Fitting an antibody to a Rho termination factor-like domain

How can an antibody grip a surface where oily side chains sit among hydroxyl groups, acids and exposed backbone? Covering a nonpolar patch is usually favorable, but each polar group buried with it gives up water and needs a new partner. That is the problem posed by this site, made of strands, loops and a helix on a Rho termination factor-like N-terminal domain-containing protein from Bacillota.

The target sequence is: MAKIHAPNKQYSGVSASVTFINGVGETDLPHLIEWFKGHGYEIEEEEKPGTEYEKMKVDQLKELAKEKGIEDYNKMKRDELIKALENREQVSEDDSTGETEEAAGDQ

The starting antibody variable domains are: VH: QVQLVQSGAEVKKPGSSVKVSCKASGYTSTFYLDSWVRQAPGQGLEYLGYIYPGKDTTNYNDKFKGRVTITADKSTSTAYMELSSLRSEDTAVYYCARNIQLSGSSALKVWGQGTMVTVSS VL: DVVMTQSPLSLPVTLGQPASISCRSSQSLQDIYGYNMLYWFQQRPGQSPRRLIYKASDLDSGVPDRFSGSGSGTDFTLKISRVEAEDVGVYYCMQGLDLLYTFGQGTKLEIK

Modelled complex:
């Protein structure tokens, strides 16, 4: 998940399918993160791990993204798929304690 | 999996208040939004408002402003809805529902079982 | 306020036949990126509402693929390709563009 900071720090509403409360929203969809960057939003990104996903073909990544419930996976480029899958694993590793996990895909 | 468990049914007299609780389990994110929705017998769904516990931010449907108060206790993962000055037309099932993240895809993803509130003389 | 209007309000259907429910909003539900912030819920008798579809056409996990959503802007449709007995209940559309959500009146689906 990346935290997205709206230019208006008091904004509450929906933009690019992201819910903002008091200027803060979150998404793990790489194409939305790039869109926000291009529109004056600040991105609080997490670290970028290297992974085995970088060895997979796009078709394999799309199938895995579908299984993980990542929304808009068919519209994603290879790099976007890899970032989304990495973000999903980070949430998934923490889910046994009640952490939310479904930000990408059908959330 | 996130579950929302609500307090039990209540019978109230006109003019009194009711406070319904909604406890979350299996969930520890700080980026969620809790909503309250009601349904009068045989009627549709009516949105009351929400709380964002991360900043204690609330917003209420104008129809209920002045009578509804939504609060949260983050330490117990419990949200509360209080409705005052009860009338017979406030008889309804009250639901809590949660956006499990601040993503539009999570809007009202998880629902409590509902709490019947009956207002009668 | 965004007003949501459903049609029909009562929908008797023969088992195995298709069903279609219309939802109209008083304002466009497209956000600044172009997503349609329209949701569909199913409420079976005696149960809490269950979300079926988000962003107008995206199926929630665990929802059968005989359900589909379509539409944009102000006009939206929920379709069931082949109605099953378990589909009996009330269906609601909801706008999620304004954070004070509003619902349609509901469409009661019954097996005739």
């Amino acid at each position: 998940m990346a935290k997205i900071h709206a230019p208006n720090k008091q904004y509450s509403g929906v933009s690019a399918s992201v819910t903002f409360i008091n200027g803060v929203g979150e998404t793990d969809l790489p194409h939305l993160i790039e869109w926000f960057k291009g529109h004056g939003y600040e991105i609080e990104e997490e670290e970028k791990p290297g992974t085995e996903y970088e060895k997979m073909k796009v078709d394999q990544l799309k199938e895995l993204a579908k299984e993980k419930g990542i929304e808009d996976y068919n519209k994603m480029k290879r790099d976007e798929l890899i970032k989304a899958l990495e973000n999903r694993e980070q949430v998934s590793e923490d889910d046994s304690t009640g952490e939310t996990e479904e930000a990408a895909g059908d959330q | 999996q996130v579950q929302l468990v609500q307090s039990g049914a209540e019978v109230k007299k006109p003019g009194s208040s009711v406070k319904v609780s909604c406890k979350a389990s299996g969930y520890t994110s700080t980026f969620y939004l809790d909503s309250w929705v009601r349904q009068a017998p045989g009627q549709g769904l009516e949105y009351l408002g929400y709380i964002y516990p991360g900043k204690d931010t609330t917003n209420y449907n104008d129809k209920f402003k002045g009578r509804v108060t939504i609060t949260a206790d983050k330490s117990t993962s419990t949200a509360y809805m209080e409705l005052s000055s009860l009338r017979s037309e406030d008889t309804a099932v009250y639901y809590c529902a949660r956006n499990i993240q601040l993503s539009g895809s999570s809007a009202l993803k998880v629902w409590g079982q509902g709490t019947m509130v009956t207002v009668s003389s | 306020d965004v007003v949501m209007t459903q049609s029909p309000l009562s929908l008797p259907v023969t088992l195995g036949q298709p069903a279609s429910i219309s939802c109209r909003s008083s304002q466009s539900l497209q956000d600044i990126y172009g997503y349609n912030m329209l949701y569909w819920f199913q409420q079976r008798p005696g149960q809490s509402p269950r979300r079926l579809i988000y962003k107008a056409s995206d199926l929630d996990s665990g929802v059968p693929d005989r359900f589909s959503g379509s539409g944009s802007g102000t006009d939206f449709t929920l379709k069931i390709s082949r109605v099953e007995a378990e589909d009996v209940g009330v269906y609601y559309c909801m706008q999620g563009l304004d954070l004070l959500y509003t619902f349609g009146q509901g469409t009661k689906l019954e097996i005739k």

Residues are numbered sequentially along each chain, not by an antibody convention. Every structure and every change in binding described here comes from computation, with nothing measured. Each variant is built from, and compared with, the best design so far, called the template.

What happens when heavy-chain Y52K is paired with heavy-chain S103H?

Result: Predicted binding is far weaker, and the template stays. Heavy-chain Y52 rests against target I21, while S103 only grazes target S17, V18, T19 and E26. The variant cannot be placed reliably, so its contacts are unknown. Trading an aromatic ring for a charge beside an oily isoleucine is a plausible cost, though the histidine may contribute.

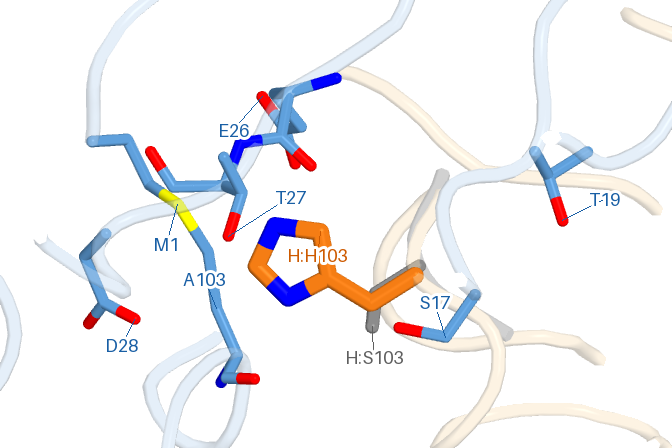
Heavy-chain S103H is laid onto the template's pose near target S17, T19 and E26, with the old side chain gray, the new one orange and target residues blue. These views use one predicted model apiece and draw its polar contacts as dashes; the text goes by what most predictions agree on, which may be fewer bonds.

How do heavy-chain G26S and light-chain D60E fare?

Result: The variant ranks about the same and is not kept. Neither position holds a steady contact with the target before or after, which fits the unchanged ranking, although the antibody shifts on the site.

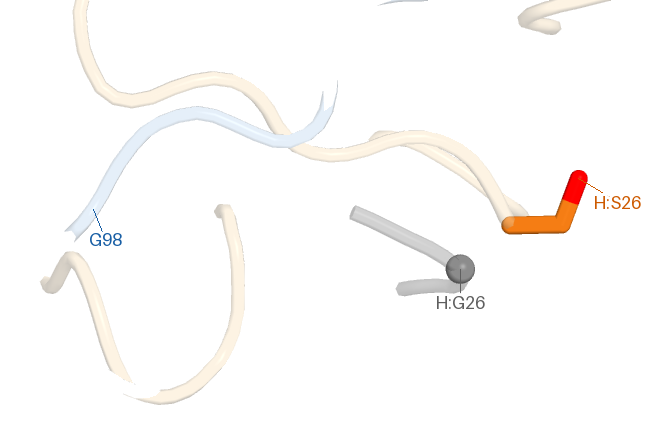
Heavy-chain G26S is shown with target G98.

What follows from heavy-chain G104A with light-chain Y33E?

Result: This pair comes out far behind in the prediction. In the template, heavy-chain G104 makes a backbone-to-backbone hydrogen bond with target S17, and light-chain Y33 lies against target A16, L32 and W35. No dependable arrangement emerges for the variant. Glutamate probably suits that nonpolar patch poorly, and alanine may restrict a backbone shape that glycine allows.

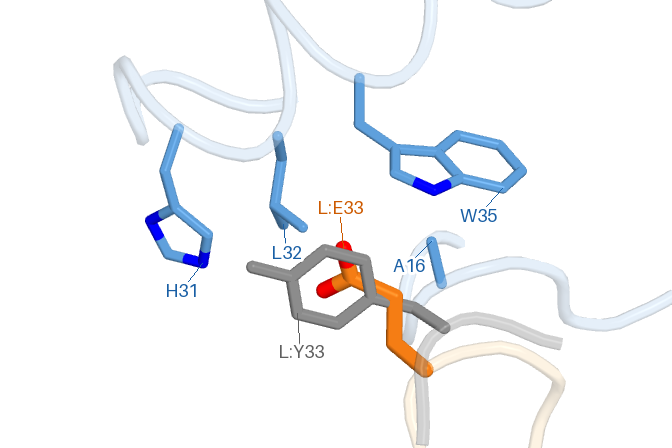
Light-chain Y33E is shown beside target A16, H31, L32 and W35.

Where does a variant with heavy-chain F31E and light-chain I32Q rank?

Result: It ranks about level with the template, which is retained. Heavy-chain F31 touches target K3 and E26, whereas the glutamate keeps only E26, bringing like charges close. Light-chain I32 touches target S15 and W35, and the glutamine keeps W35. The antibody also moves, bringing heavy-chain L102 against target E26, which may offset the losses.

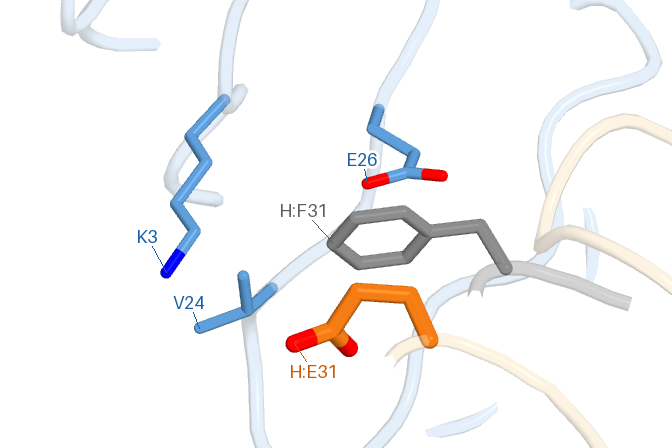
Heavy-chain F31E is shown with target K3, V24 and E26.

What do heavy-chain Y27T and light-chain Y33F do together?

Result: They are predicted to diminish binding greatly, leaving the complex too uncertain to read. Heavy-chain Y27 merely brushes target T97 in the template. At light-chain 33, phenylalanine preserves the ring that meets target A16, L32 and W35, and the missing hydroxyl has no identified hydrogen bond to the target. The contacts do not explain so large a loss.

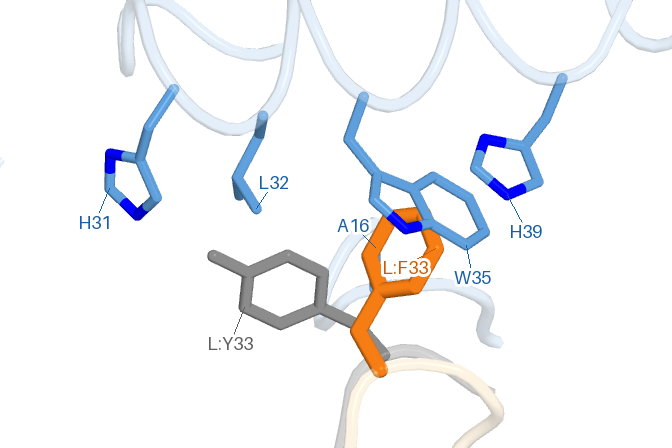
Light-chain Y33F is laid onto the template's pose near target A16, L32 and W35.

What is the effect of heavy-chain L102G with heavy-chain S106E?

Result: The variant ranks higher and becomes the template. Both positions lie in the third heavy-chain binding loop. Before, L102 leans on target T19 and shares a backbone hydrogen bond with it, while S106 has no lasting contact. Afterward, G102 pairs with the backbone of target D28, and E106 lies against target V18 and hydrogen-bonds to both the backbone and side chain of T19.

As the antibody resettles, heavy-chain F31 leaves target K3 and gains T19 and I21, while heavy-chain G104 loses its bond to target S17. Glycine's flexibility may let the loop present glutamate, a good hydrogen-bond acceptor, to the target strand, but neither substitution is tested alone.

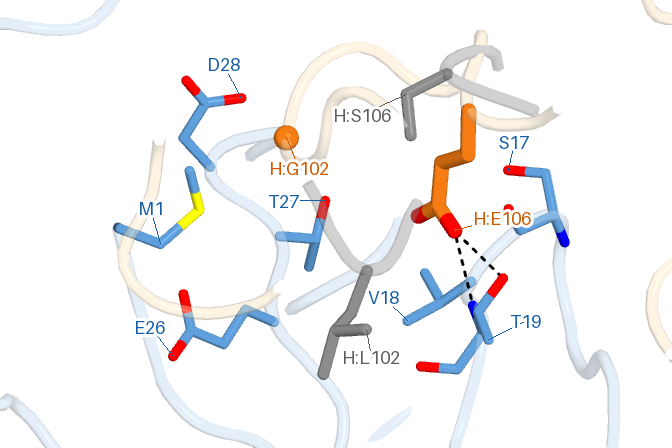
Heavy-chain L102G and S106E are shown near target V18, T19 and D28, with the old binder laid onto the new pose.

How does this template respond to heavy-chain Y52I and G102I?

Result: Predicted binding is much weaker, and no trustworthy placement is found. The substitutions remove the ring that meets target I21 and put a branched side chain on the residue bonded to target D28. Isoleucine is oily, but it may neither reproduce a flat ring's fit nor bend as glycine does.

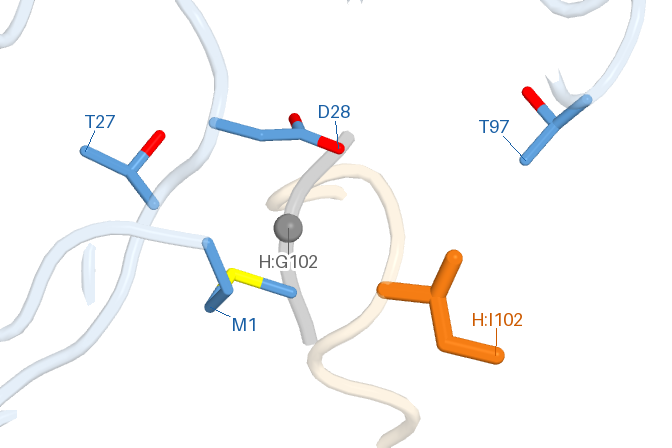
Heavy-chain G102I is laid onto the template's pose near target M1, T27 and D28.

What if heavy-chain G102L is combined with light-chain L99D?

Result: The variant ranks far lower. Heavy-chain L102 touches target T19 again, but the bond to target D28 goes, as do heavy-chain E106's bond to the T19 backbone and heavy-chain F31's contacts with T19 and I21. Light-chain L99 covers target S12, G13 and T19, whereas aspartate reaches only S12.

The shifted complex gains backbone bonds from heavy-chain G104 to target S17 and from light-chain L97 to target V14. These apparently cannot make up for the rearranged heavy-chain loop, the charge in place of leucine, or both.

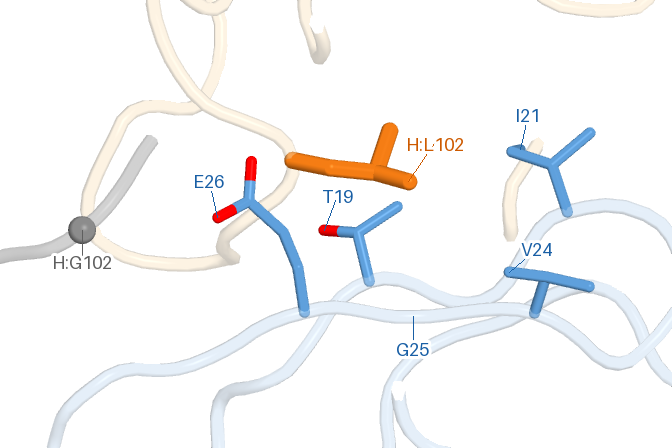
Heavy-chain G102L is shown near target T19, I21 and E26, with the old binder laid onto the new pose.

What comes of heavy-chain G104A with light-chain G96F?

Result: The pair is predicted to diminish binding sharply. Both glycines make only glancing contact, heavy-chain G104 with target S17 and L29, and light-chain G96 with target V14. The variant's position is unresolved, but one or both sites may lack room for a side chain or need glycine's backbone freedom.

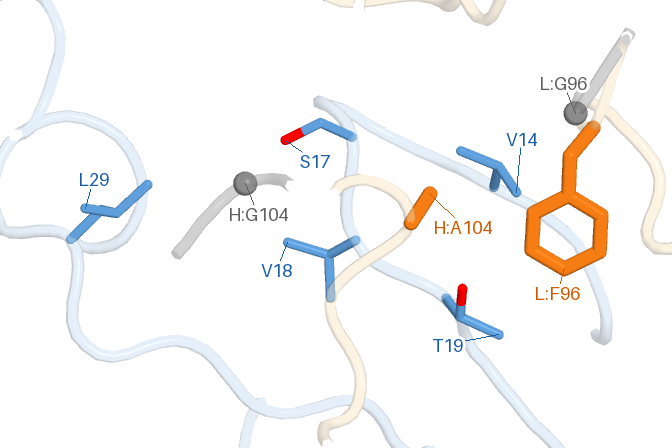
Heavy-chain G104A and light-chain G96F are laid onto the template's pose near target V14, S17 and L29.

How do heavy-chain E106Y and light-chain L99Q compare with the template?

Result: They come out far behind in the prediction, with no reliable geometry. Both original residues meet target T19, heavy-chain E106 through hydrogen bonds and light-chain L99 through packing. Tyrosine may be too bulky to take over the glutamate's role, and glutamine may be too polar to replace leucine.

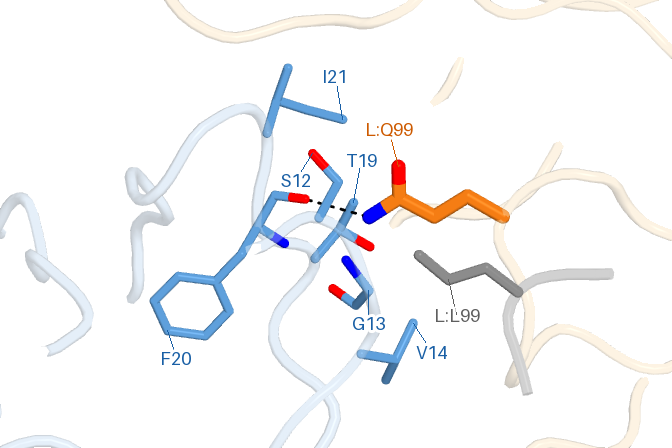
Light-chain L99Q is shown with target S12, G13 and T19.

What changes with heavy-chain G102T and light-chain Y35G?

Result: Predicted binding is far weaker, and the new contacts cannot be assigned. Light-chain Y35 sits against target A16, S17 and L32 and hydrogen-bonds to H31, so glycine removes a side chain that bridges a target loop and the helix. Threonine may also constrain the heavy-chain backbone where it bonds to target D28.

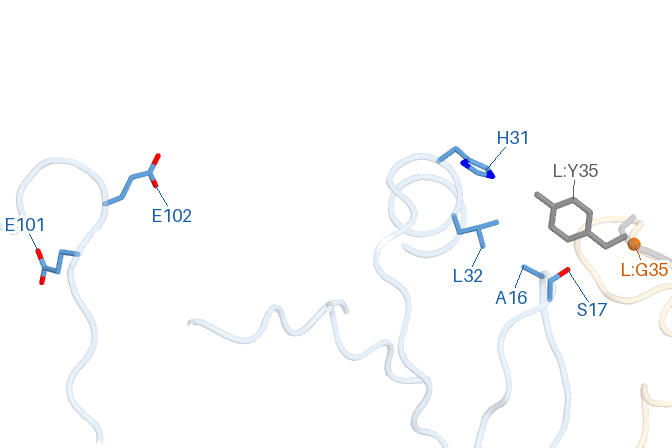
Light-chain Y35G is shown beside target A16, S17, H31 and L32.

Where do heavy-chain S103Y and light-chain K55H leave the design?

Result: It ranks lower, so the template stays. Heavy-chain S103 contacts target E99, while the tyrosine, in a shifted complex, only skims D28 and L29. Light-chain H55 forms a hydrogen bond to target S17, which lysine scarcely reaches. An added hydrogen bond therefore does not guarantee a gain, perhaps because here the larger heavy-chain residue disturbs its loop.

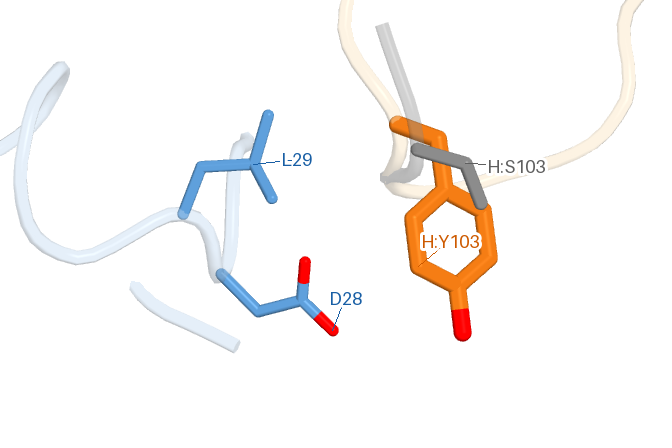
Heavy-chain S103Y is shown near target D28 and L29, with the old binder laid onto the new pose.

What happens with heavy-chain T57V and light-chain I32D?

Result: The pair is predicted to boost binding, and both substitutions enter the template. Heavy-chain V57 stays against target I21 but gives up threonine's hydrogen bond to N22. Light-chain D32 keeps isoleucine's contacts with target S15 and W35 and adds hydrogen bonds to S15 and the A16 backbone. In the accompanying shift, heavy-chain F31 loses target T19. Aspartate's match to these hydrogen-bond donors is a likely benefit, although its share cannot be separated from valine's.

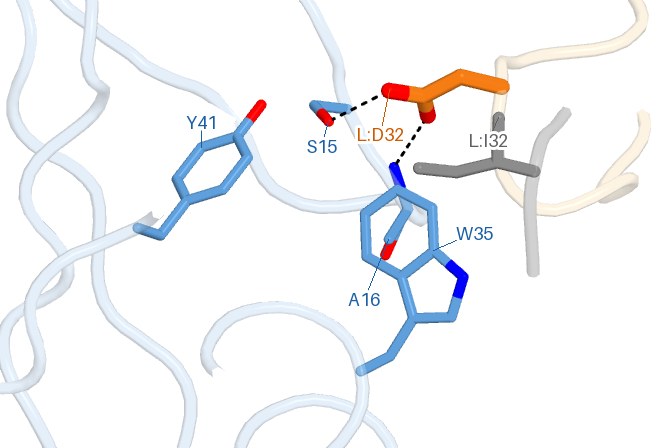
Light-chain I32D is shown with target S15, A16, W35 and Y41.

How does heavy-chain V57A fare alongside light-chain Y54F?

Result: Predicted binding is essentially unchanged, and neither is kept. Where valine rests on target I21, alanine only grazes I21 and N22. Light-chain 54, in the framework, has no steady target contact either way. Valine's packing may be dispensable, or a new hydrogen bond from heavy-chain T30 to target E26 may compensate as the antibody moves.

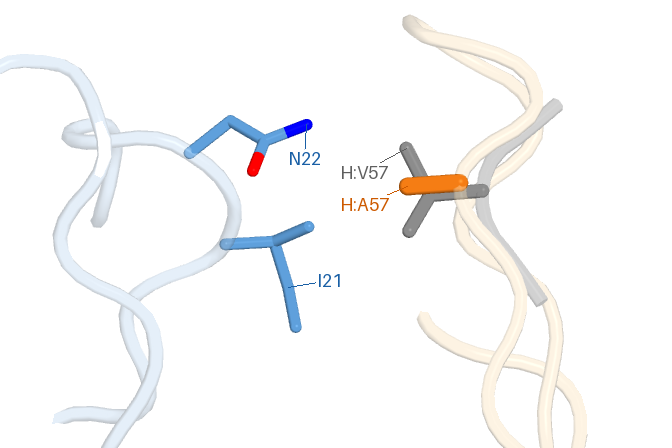
Heavy-chain V57A is shown beside target I21 and N22.

What do heavy-chain G26H and T28R do?

Result: The variant comes out about even in the prediction, and the template stands. Neither original residue engages the target. Despite a shift in the complex, the histidine remains uninvolved and the arginine only brushes target E89, suggesting that both positions are peripheral.

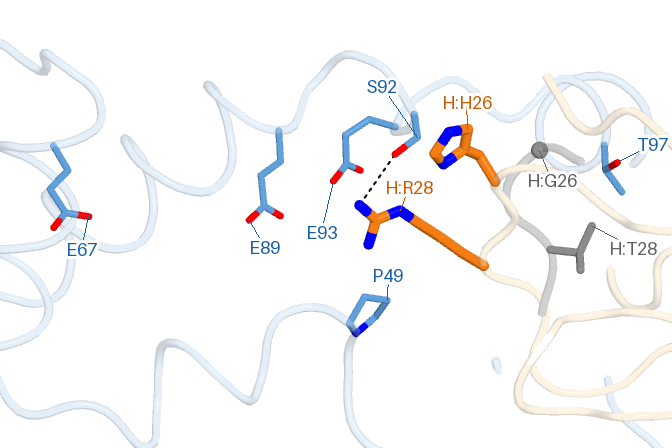
Heavy-chain G26H and T28R are shown with target E89, S92, E93 and T97.

The best design overall carries heavy-chain T57V, L102G and S106E with light-chain I32D. It ranks far higher than the start, and its interface is predicted with moderate confidence.

Its sequence is: VH: QVQLVQSGAEVKKPGSSVKVSCKASGYTSTFYLDSWVRQAPGQGLEYLGYIYPGKDVTNYNDKFKGRVTITADKSTSTAYMELSSLRSEDTAVYYCARNIQGSGSEALKVWGQGTMVTVSS VL: DVVMTQSPLSLPVTLGQPASISCRSSQSLQDDYGYNMLYWFQQRPGQSPRRLIYKASDLDSGVPDRFSGSGSGTDFTLKISRVEAEDVGVYYCMQGLDLLYTFGQGTKLEIK

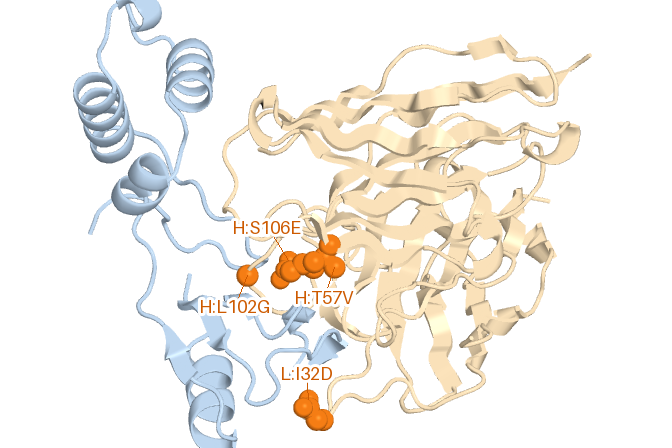
The final complex is shown with the target pale blue, the binder pale orange and the side chains that differ from the start as orange spheres.

The predictions favor a nonpolar and aromatic cluster around target I21, supplied by heavy-chain L33, Y50, Y52 and V57, with some latitude at 57. They also favor light-chain tyrosines at 33 and 35 against the target helix, and the best design keeps nonpolar light-chain M37 over target V14 and S17 and L99 over S12, G13 and T19. Short hydrogen-bond acceptors, light-chain D31 and D32, meet the donors along target S15 to S17.

In the third heavy-chain loop, the predictions favor glycine at 102 together with glutamate at 106. Their exact contacts are less certain: in the final model, G102 bonds through its backbone to target T27, and E106 is not among the steady contacts.

Since the substitutions come in pairs, blame for each loss is shared. With that limit, the predictions argue against replacing heavy-chain Y52 or light-chain Y33 and Y35, making light-chain L99 polar, and adding bulk at heavy-chain 102 to 104, heavy-chain 106 or light-chain 96.